# Side-chain swaps in a minibinder against a Chromatium okenii calcium-binding protein

The starting design was a 63-residue minibinder, modelled against the C-terminal stretch of a sequence from a Chromatium okenii calcium-binding protein.

Target sequence: MTGGEGNDTYIVDNIGDKVTDVTTGTKGGTDLVSSSINYVLGAKIENLTLTGDKDLTGTGNDEKNVINGNAGSNKLNGGKGNDTINGGEGDDTIDGGSGVDKLTGGDGSDVYVVSNNEDIITETAVEMR

Starting design: KTIIFATRNQSKKIIENILEQFRKNAKVSYYIEYKGDSLDVYIFIIDKNGELKYLDIEVIYID

In silico complex, binder last:
């Protein structure tokens, strides 16, 4: 049985598309926007995943967000709230915004903009030849 | 190469946290080169298999 507690996934591929989810009664629900274009999360959506290999931007809202970049070079901004941002592949620019954020650039040469000294940056070391 | 824009105080805490993350599972050595408006951190890691890895971080101060 599928029902009203769903973790909904919204596909966005046109400029100007907006997703607003007013899911009553499920505060722990995780709604996801999957976007092949630049996107700014609307209120009450928790997760953004950029798709494809284009150089895209992704911006969270004022809530706790999870933002995942694509294979391109992304510019990711968490906004307010305690966010988790993953750049993925590519040379990404990651701004956690306000709040205590968890930032992982992933592969590539990444840039972090820090606004809180309690932000957590996780890096991967590179093999030496 | 990793670039971090942060205040001097923020960078101190962030670098300490990064080093601690690696130290949980590896032997870590590092050195820091202060360049006035920025800081270079070179981190060298020997993992449990003896493999040598590195991470170059540049912090650009915003204060």

Binder strand 1 paired through its backbone with target Asp110, Tyr112 and Val114. Binder helix 1 lay across target Val114, Asn117 and Ile121, while strand 4 followed the target loop from Glu123 to Met128. Throughout, residues numbered above 100 are the target's and the rest are the binder's. All structures and binding outcomes here were predicted by computation, not measured.

## 1. T2K, N17W and Y54L

Binder Thr2 rested on target Tyr112 and hydrogen-bonded to Glu123, Asn17 grazed Ile120 and Ile121, and Tyr54 lay against Val126 and Met128. Swapping all three was expected to hurt badly. The mutant could not be placed reliably on the target, so no contacts showed which swap was responsible.

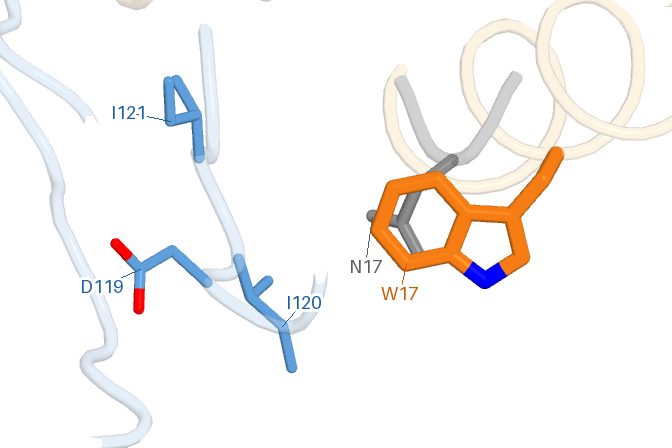
N17W overlaid on the earlier pose near target Asp119, Ile120 and Ile121, with the old side chain gray, the new one orange and target residues blue. These views use one predicted model apiece and draw its polar contacts as dashes; a bond that most other predictions lack is treated as absent in the text.

## 2. I18A, Y54V and I62L

Binder Ile18 sat on target Ile121, Tyr54 covered Val126 and Met128, and Ile62 just reached Val114. These swaps were expected to reduce affinity sharply, and no dependable bound structure emerged. Shrinking two interface side chains may have removed too much nonpolar contact, though neither was tested alone.

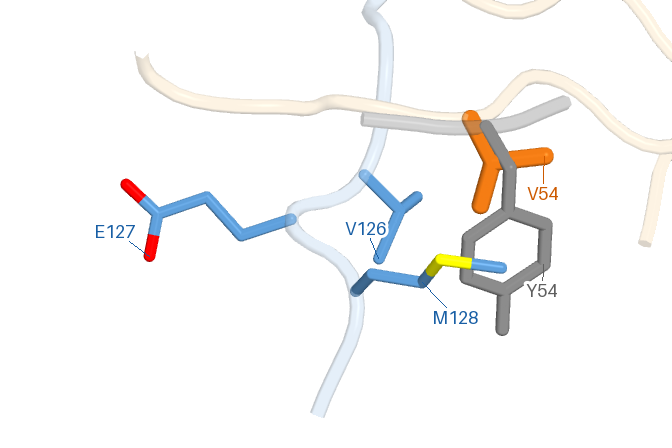
Y54V beside target Val126, Glu127 and Met128.

## 3. F5M and N17F

Binder Phe5 lay on target Val111 and Val113, while Asn17 skimmed Ile120 and Ile121. The pair of swaps was expected to hurt. Met5 kept the old contacts and Phe17 settled against Ile120, but binder Gln21 lost its hydrogen bond to Thr122. A bulky ring one helical turn from Gln21 may have disturbed it, although Met5 could also have contributed.

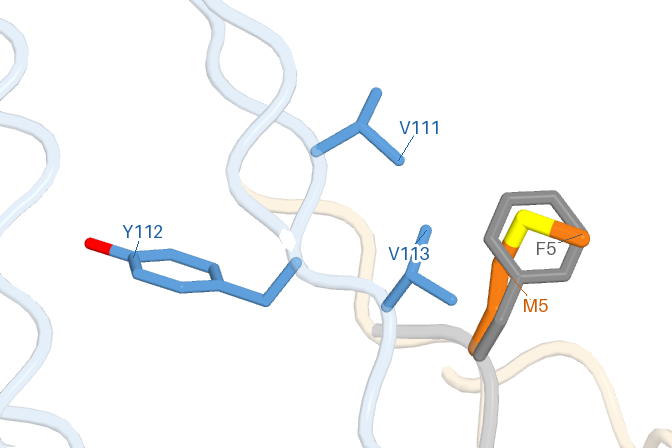
F5M beside target Val111, Tyr112 and Val113.

## 4. K53L

Binder Lys53 ran along target Ala125, Val126 and Glu127. Leucine was expected to leave affinity about the same and was not kept. It touched the same three residues, and binder Phe44 gained contact with Met128. The lysine's charge therefore seemed dispensable in this design.

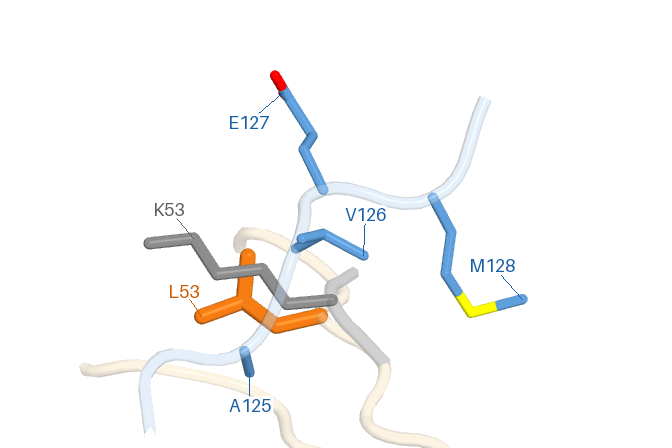
K53L beside target Ala125 through Met128.

## 5. I14Q, L52T and L55F

Binder Ile14 touched target Val114 and Ile121, Leu52 held Met128 by packing and backbone hydrogen bonding, and Leu55 met Glu123. The combination was expected to reduce affinity. Gln14 added a hydrogen bond to the Asp119 backbone and Phe55 stayed on Glu123, but Thr52 let go of Met128. Binder Thr2, Gln21 and Lys53 also lost contacts, suggesting a wider loosening that the new bond could not offset.

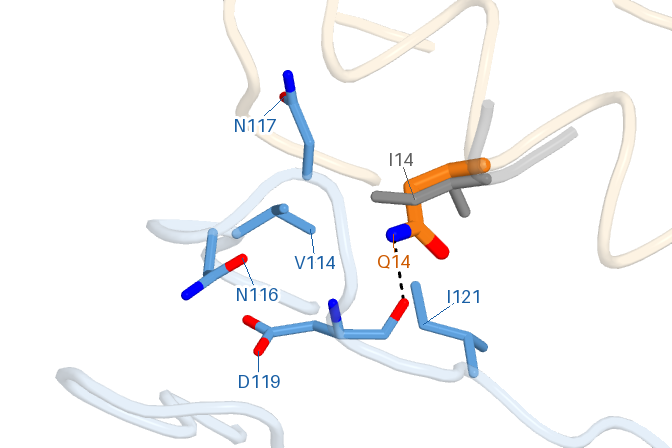
I14Q among target Val114, Asn116, Asn117, Asp119 and Ile121.

## 6. I3T

Binder Ile3 paired with the backbone of target Asp110 and Tyr112 and leaned on Val111. The swap was expected to make little difference and was set aside. Threonine preserved these contacts, probably because it too is beta-branched and suits a strand.

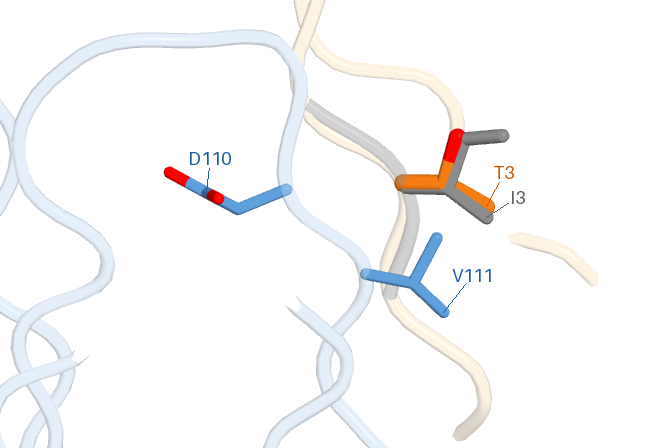
I3T beside target Asp110 and Val111.

## 7. F5L and L52T

Binder Phe5 covered target Val111 and Val113, and Leu52 paired with Met128. This mutant was expected neither to help nor to hurt, so the starting design remained the best so far. Both new residues kept their predecessors' contacts, and binder Ile14 reached Asn117. Position 5 apparently did not need a ring, and Thr52 did not inevitably release Met128 as it had in mutant 5.

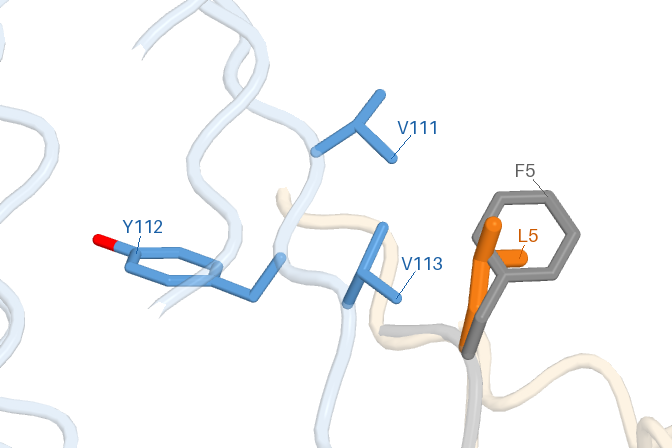
F5L beside target Val111, Tyr112 and Val113.

## 8. K1Q and E51R

The backbone of binder Lys1 hydrogen-bonded to target Ser109, while Glu51 had no lasting target contact. These swaps were expected to enhance affinity, and both were carried forward. Gln1 kept the backbone bond, and Arg51 formed a salt bridge with Glu127. Replacing a negative charge with a positive one near that acidic residue was the likeliest reason, though the swaps were not separated.

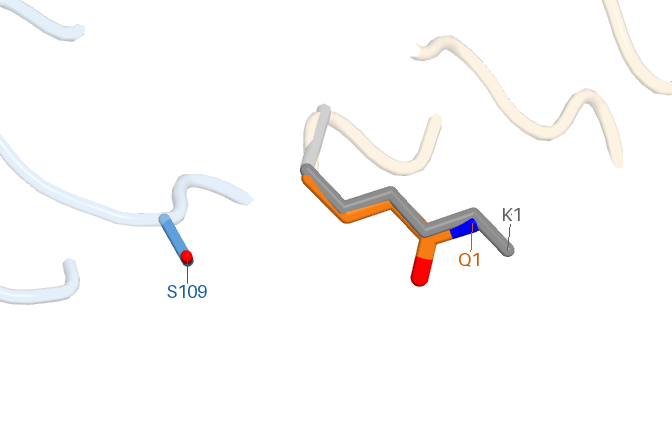
K1Q beside target Ser109.

## 9. N17E, L52E and K53E

In the best design so far, Asn17 made no stable target contact, Leu52 paired with target Met128, and Lys53 lay along Ala125 to Glu127. Three glutamates were expected to hurt. The strand contacts persisted, and Glu17 brushed Asp119 and Ile120. Repulsion from target Asp119 and Glu127 was a plausible cause.

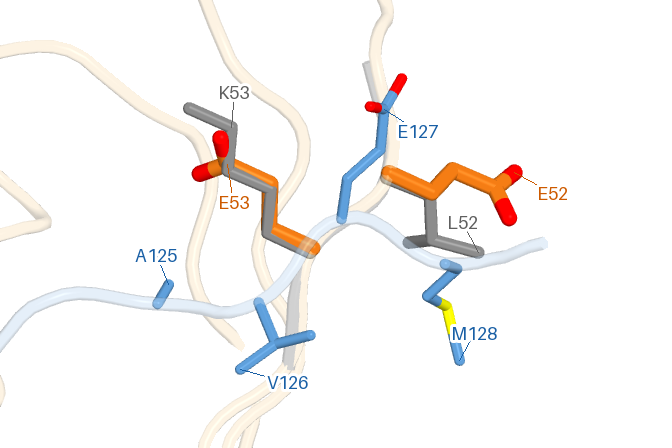
K53E and L52E beside target Ala125 through Met128.

## 10. Q1T and K53L

Binder Gln1 bonded through its backbone to target Ser109, and Lys53 touched Ala125 to Glu127. Together the swaps were expected to reduce affinity. Thr1 only skimmed Ser109 and Asp110. Leu53 kept its contacts and binder Phe44 reached Met128, but Tyr54 no longer packed against Val126. The earlier neutrality of K53L pointed toward Thr1, although leucine might have behaved differently with Arg51 nearby.

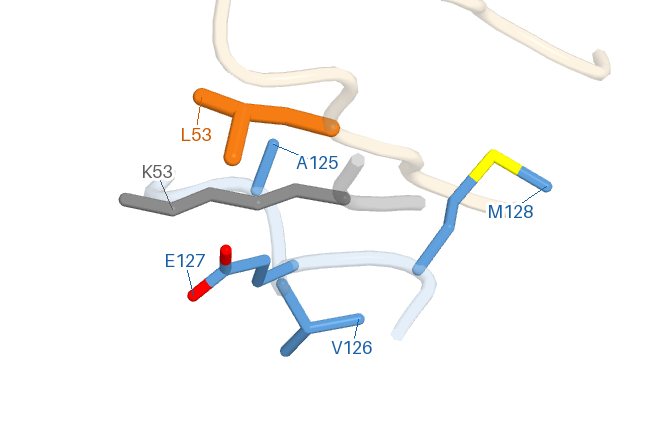
K53L beside target Ala125, Val126, Glu127 and Met128.

## 11. I3M, I4E and L55I

Binder Ile3 leaned on target Val111, Ile4 sat against Tyr112 and Ile121, and Leu55 touched Glu123. This mutant was expected to hurt severely, and it gave no trustworthy binding arrangement. A charge at the hydrophobic site of Ile4 was the chief suspect, since burying a carboxylate is costly, but the other swaps could not be cleared.

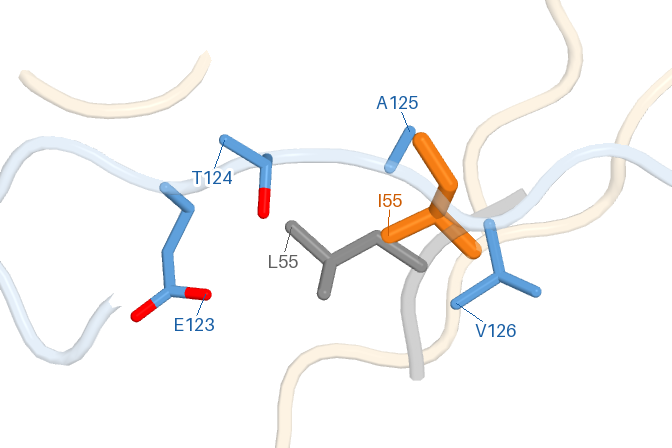
L55I overlaid on the earlier pose beside target Glu123 through Val126.

## 12. Q10W

Binder Gln10 fitted against target Val114 and Asn117 and hydrogen-bonded to the Ser115 backbone. This single swap was expected to reduce affinity greatly. The binder's placement became uncertain, perhaps because tryptophan was too large for the space beside this target loop.

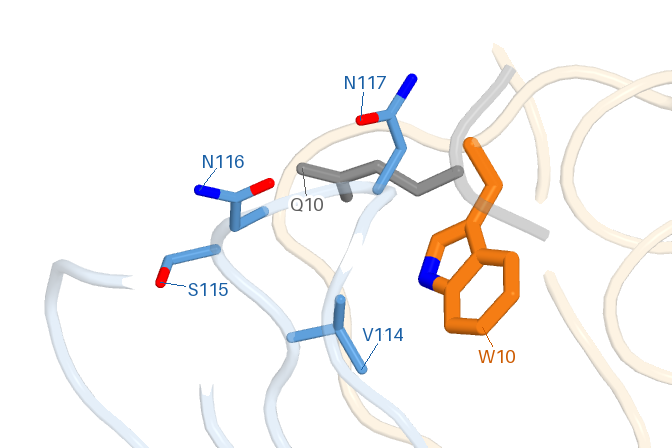
Q10W overlaid on the earlier pose beside target Val114 through Asn117.

## 13. I3T, F5Y and I32M

Binder Ile3 touched target Val111, Phe5 covered Val111 and Val113, and Ile32 in strand 2 had no persistent target contact. The swaps were expected to help, and all three joined the best design so far. Thr3 and Tyr5 reproduced the old contacts, Met32 stayed off the interface, and binder Ile14 gained contact with Asp119. I3T alone had been neutral, hinting at Tyr5 or Met32, but the contacts did not settle the cause.

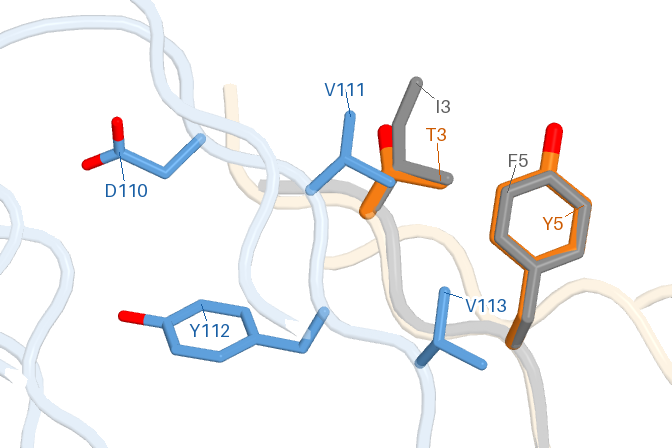
F5Y and I3T beside target Asp110 through Val113.

## 14. Q1R

Binder Gln1 now only grazed target Ser109 and Asp110. Arginine was expected to hurt. Its contacts were equally faint and did not explain the result. Adding positive charge near an acidic target residue was evidently not sufficient for a gain.

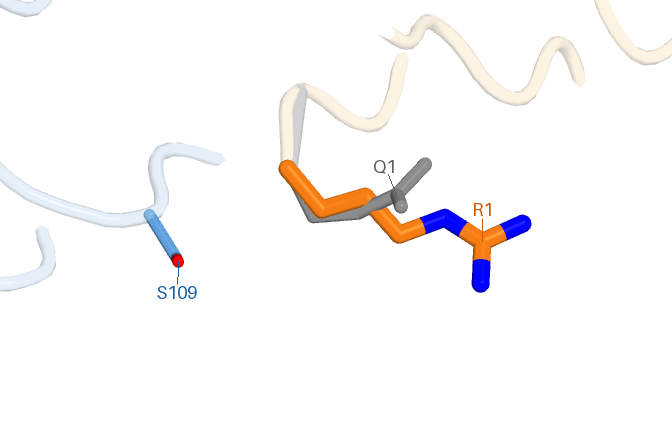
Q1R beside target Ser109.

## 15. Y5G

Binder Tyr5 rested on target Val111 and Val113 and paired with the backbone of Tyr112 and Val114. Removing its side chain was expected to reduce affinity. Gly5 retained the backbone bonds but lost both valine contacts. The missing hydrophobic cover probably mattered, as might glycine's flexibility within a strand.

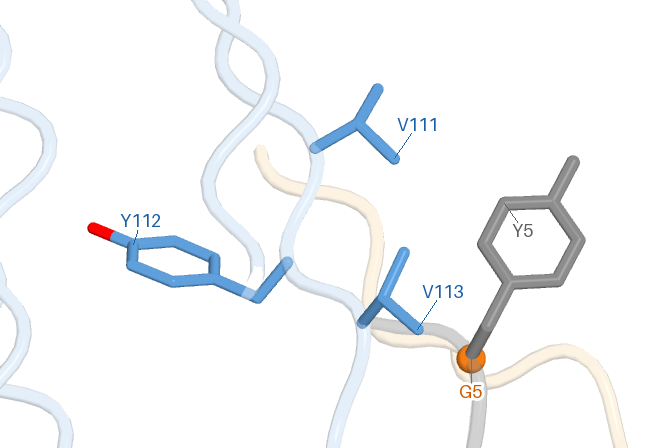
Y5G beside target Val111, Tyr112 and Val113.

## 16. Q21D, F22L and Y54F

Binder Gln21 hydrogen-bonded to target Thr122 and the Ile121 backbone, Phe22 touched Ala125, and Tyr54 lay on Val126 and Met128. The three swaps were expected to hurt. Asp21 made neither hydrogen bond, Leu22 left Ala125, and Phe54 stopped packing against Val126 while keeping its backbone bond. Binder Lys13 and Ile14 also lost contacts. Aspartate is shorter than glutamine and lacks its amide donor, which may explain part of the decline.

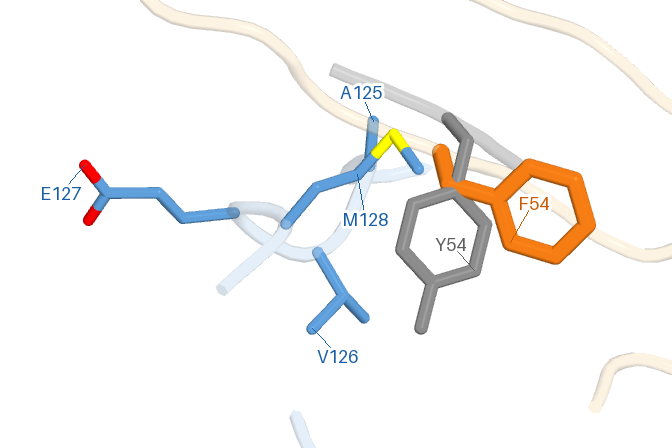
Y54F beside target Ala125 through Met128.

## 17. Q10V

Binder Gln10 still touched target Val114 and Asn117 and bonded to the Ser115 backbone. Valine was expected to enhance affinity and was carried forward. It gave up the hydrogen bond but nestled against Val114, Asn116 and Asn117, while binder Gln21 lost its packing against Thr122. Taken with the tryptophan result, this suggested that a compact nonpolar fit mattered more here than the bond.

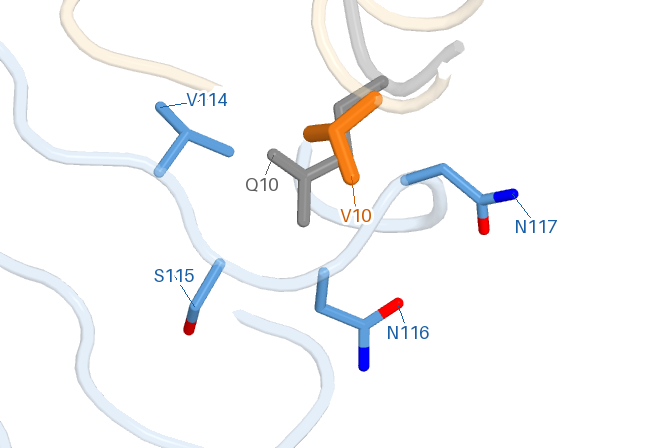
Q10V beside target Val114 through Asn117.

## 18. N17D and R51H

Binder Asn17 brushed target Ile120, and Arg51 formed the salt bridge with Glu127. Affinity was expected to stay about the same, and neither swap was kept. Asp17 and His51 made only glancing contact with Asn117 and Glu127 respectively, while binder Phe22 reached Glu123. Either the salt bridge mattered less than mutant 8 implied, or other changes made up for it.

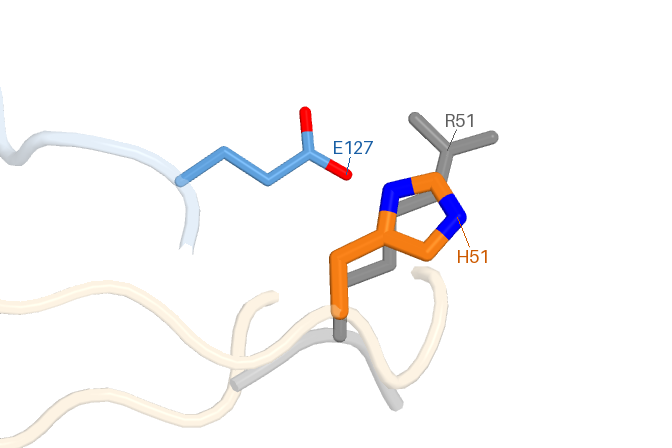
R51H beside target Glu127.

## The final design

The best design overall was mutant 17, carrying K1Q, I3T, F5Y, Q10V, I32M and E51R. Together these swaps were expected to enhance affinity greatly over the starting design, and the interface was predicted with confidence.

Final design: QTTIYATRNVSKKIIENILEQFRKNAKVSYYMEYKGDSLDVYIFIIDKNGRLKYLDIEVIYID

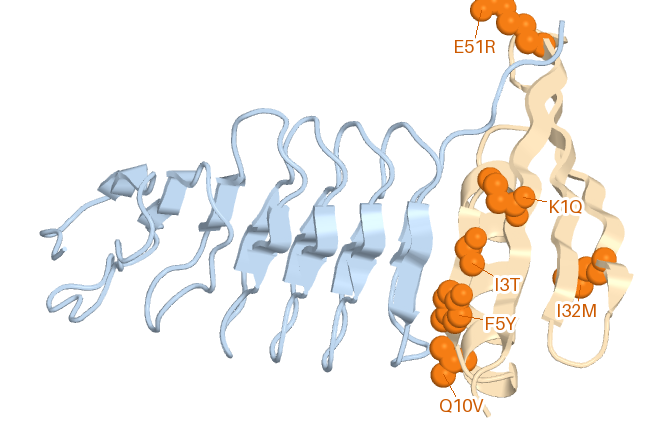
The whole final complex, with the target pale blue, the binder pale orange and side chains that differ from the start as orange spheres.

## What this target wants from a binder

The predictions favored backbone pairing at two places, with binder strand 1 along target Asp110 to Val114 and strand 4 along Val126 to Met128. On strand 1, they favored isoleucine or threonine at position 3 and a substantial side chain such as tyrosine, phenylalanine or leucine at 5, covering target Val111 and Val113. On the helix, the clearest preference was for compact, nonpolar valine at 10.

With less certainty, since these swaps came in groups, the predictions favored keeping Thr2 by target Glu123, the hydrophobic Ile4, Ile14 and Ile18 around Ile121, the hydrogen-bonding amide of Gln21, and the rings of Phe22 and Tyr54. Glutamine suited position 1. Arginine at 51 complemented target Glu127, though its salt bridge did not appear essential.

Single swaps argued against tryptophan at 10, glycine at 5 and arginine at 1. Grouped swaps suggested avoiding acidic side chains at binder positions 4, 21, 52 and 53, and aliphatic replacements for Tyr54.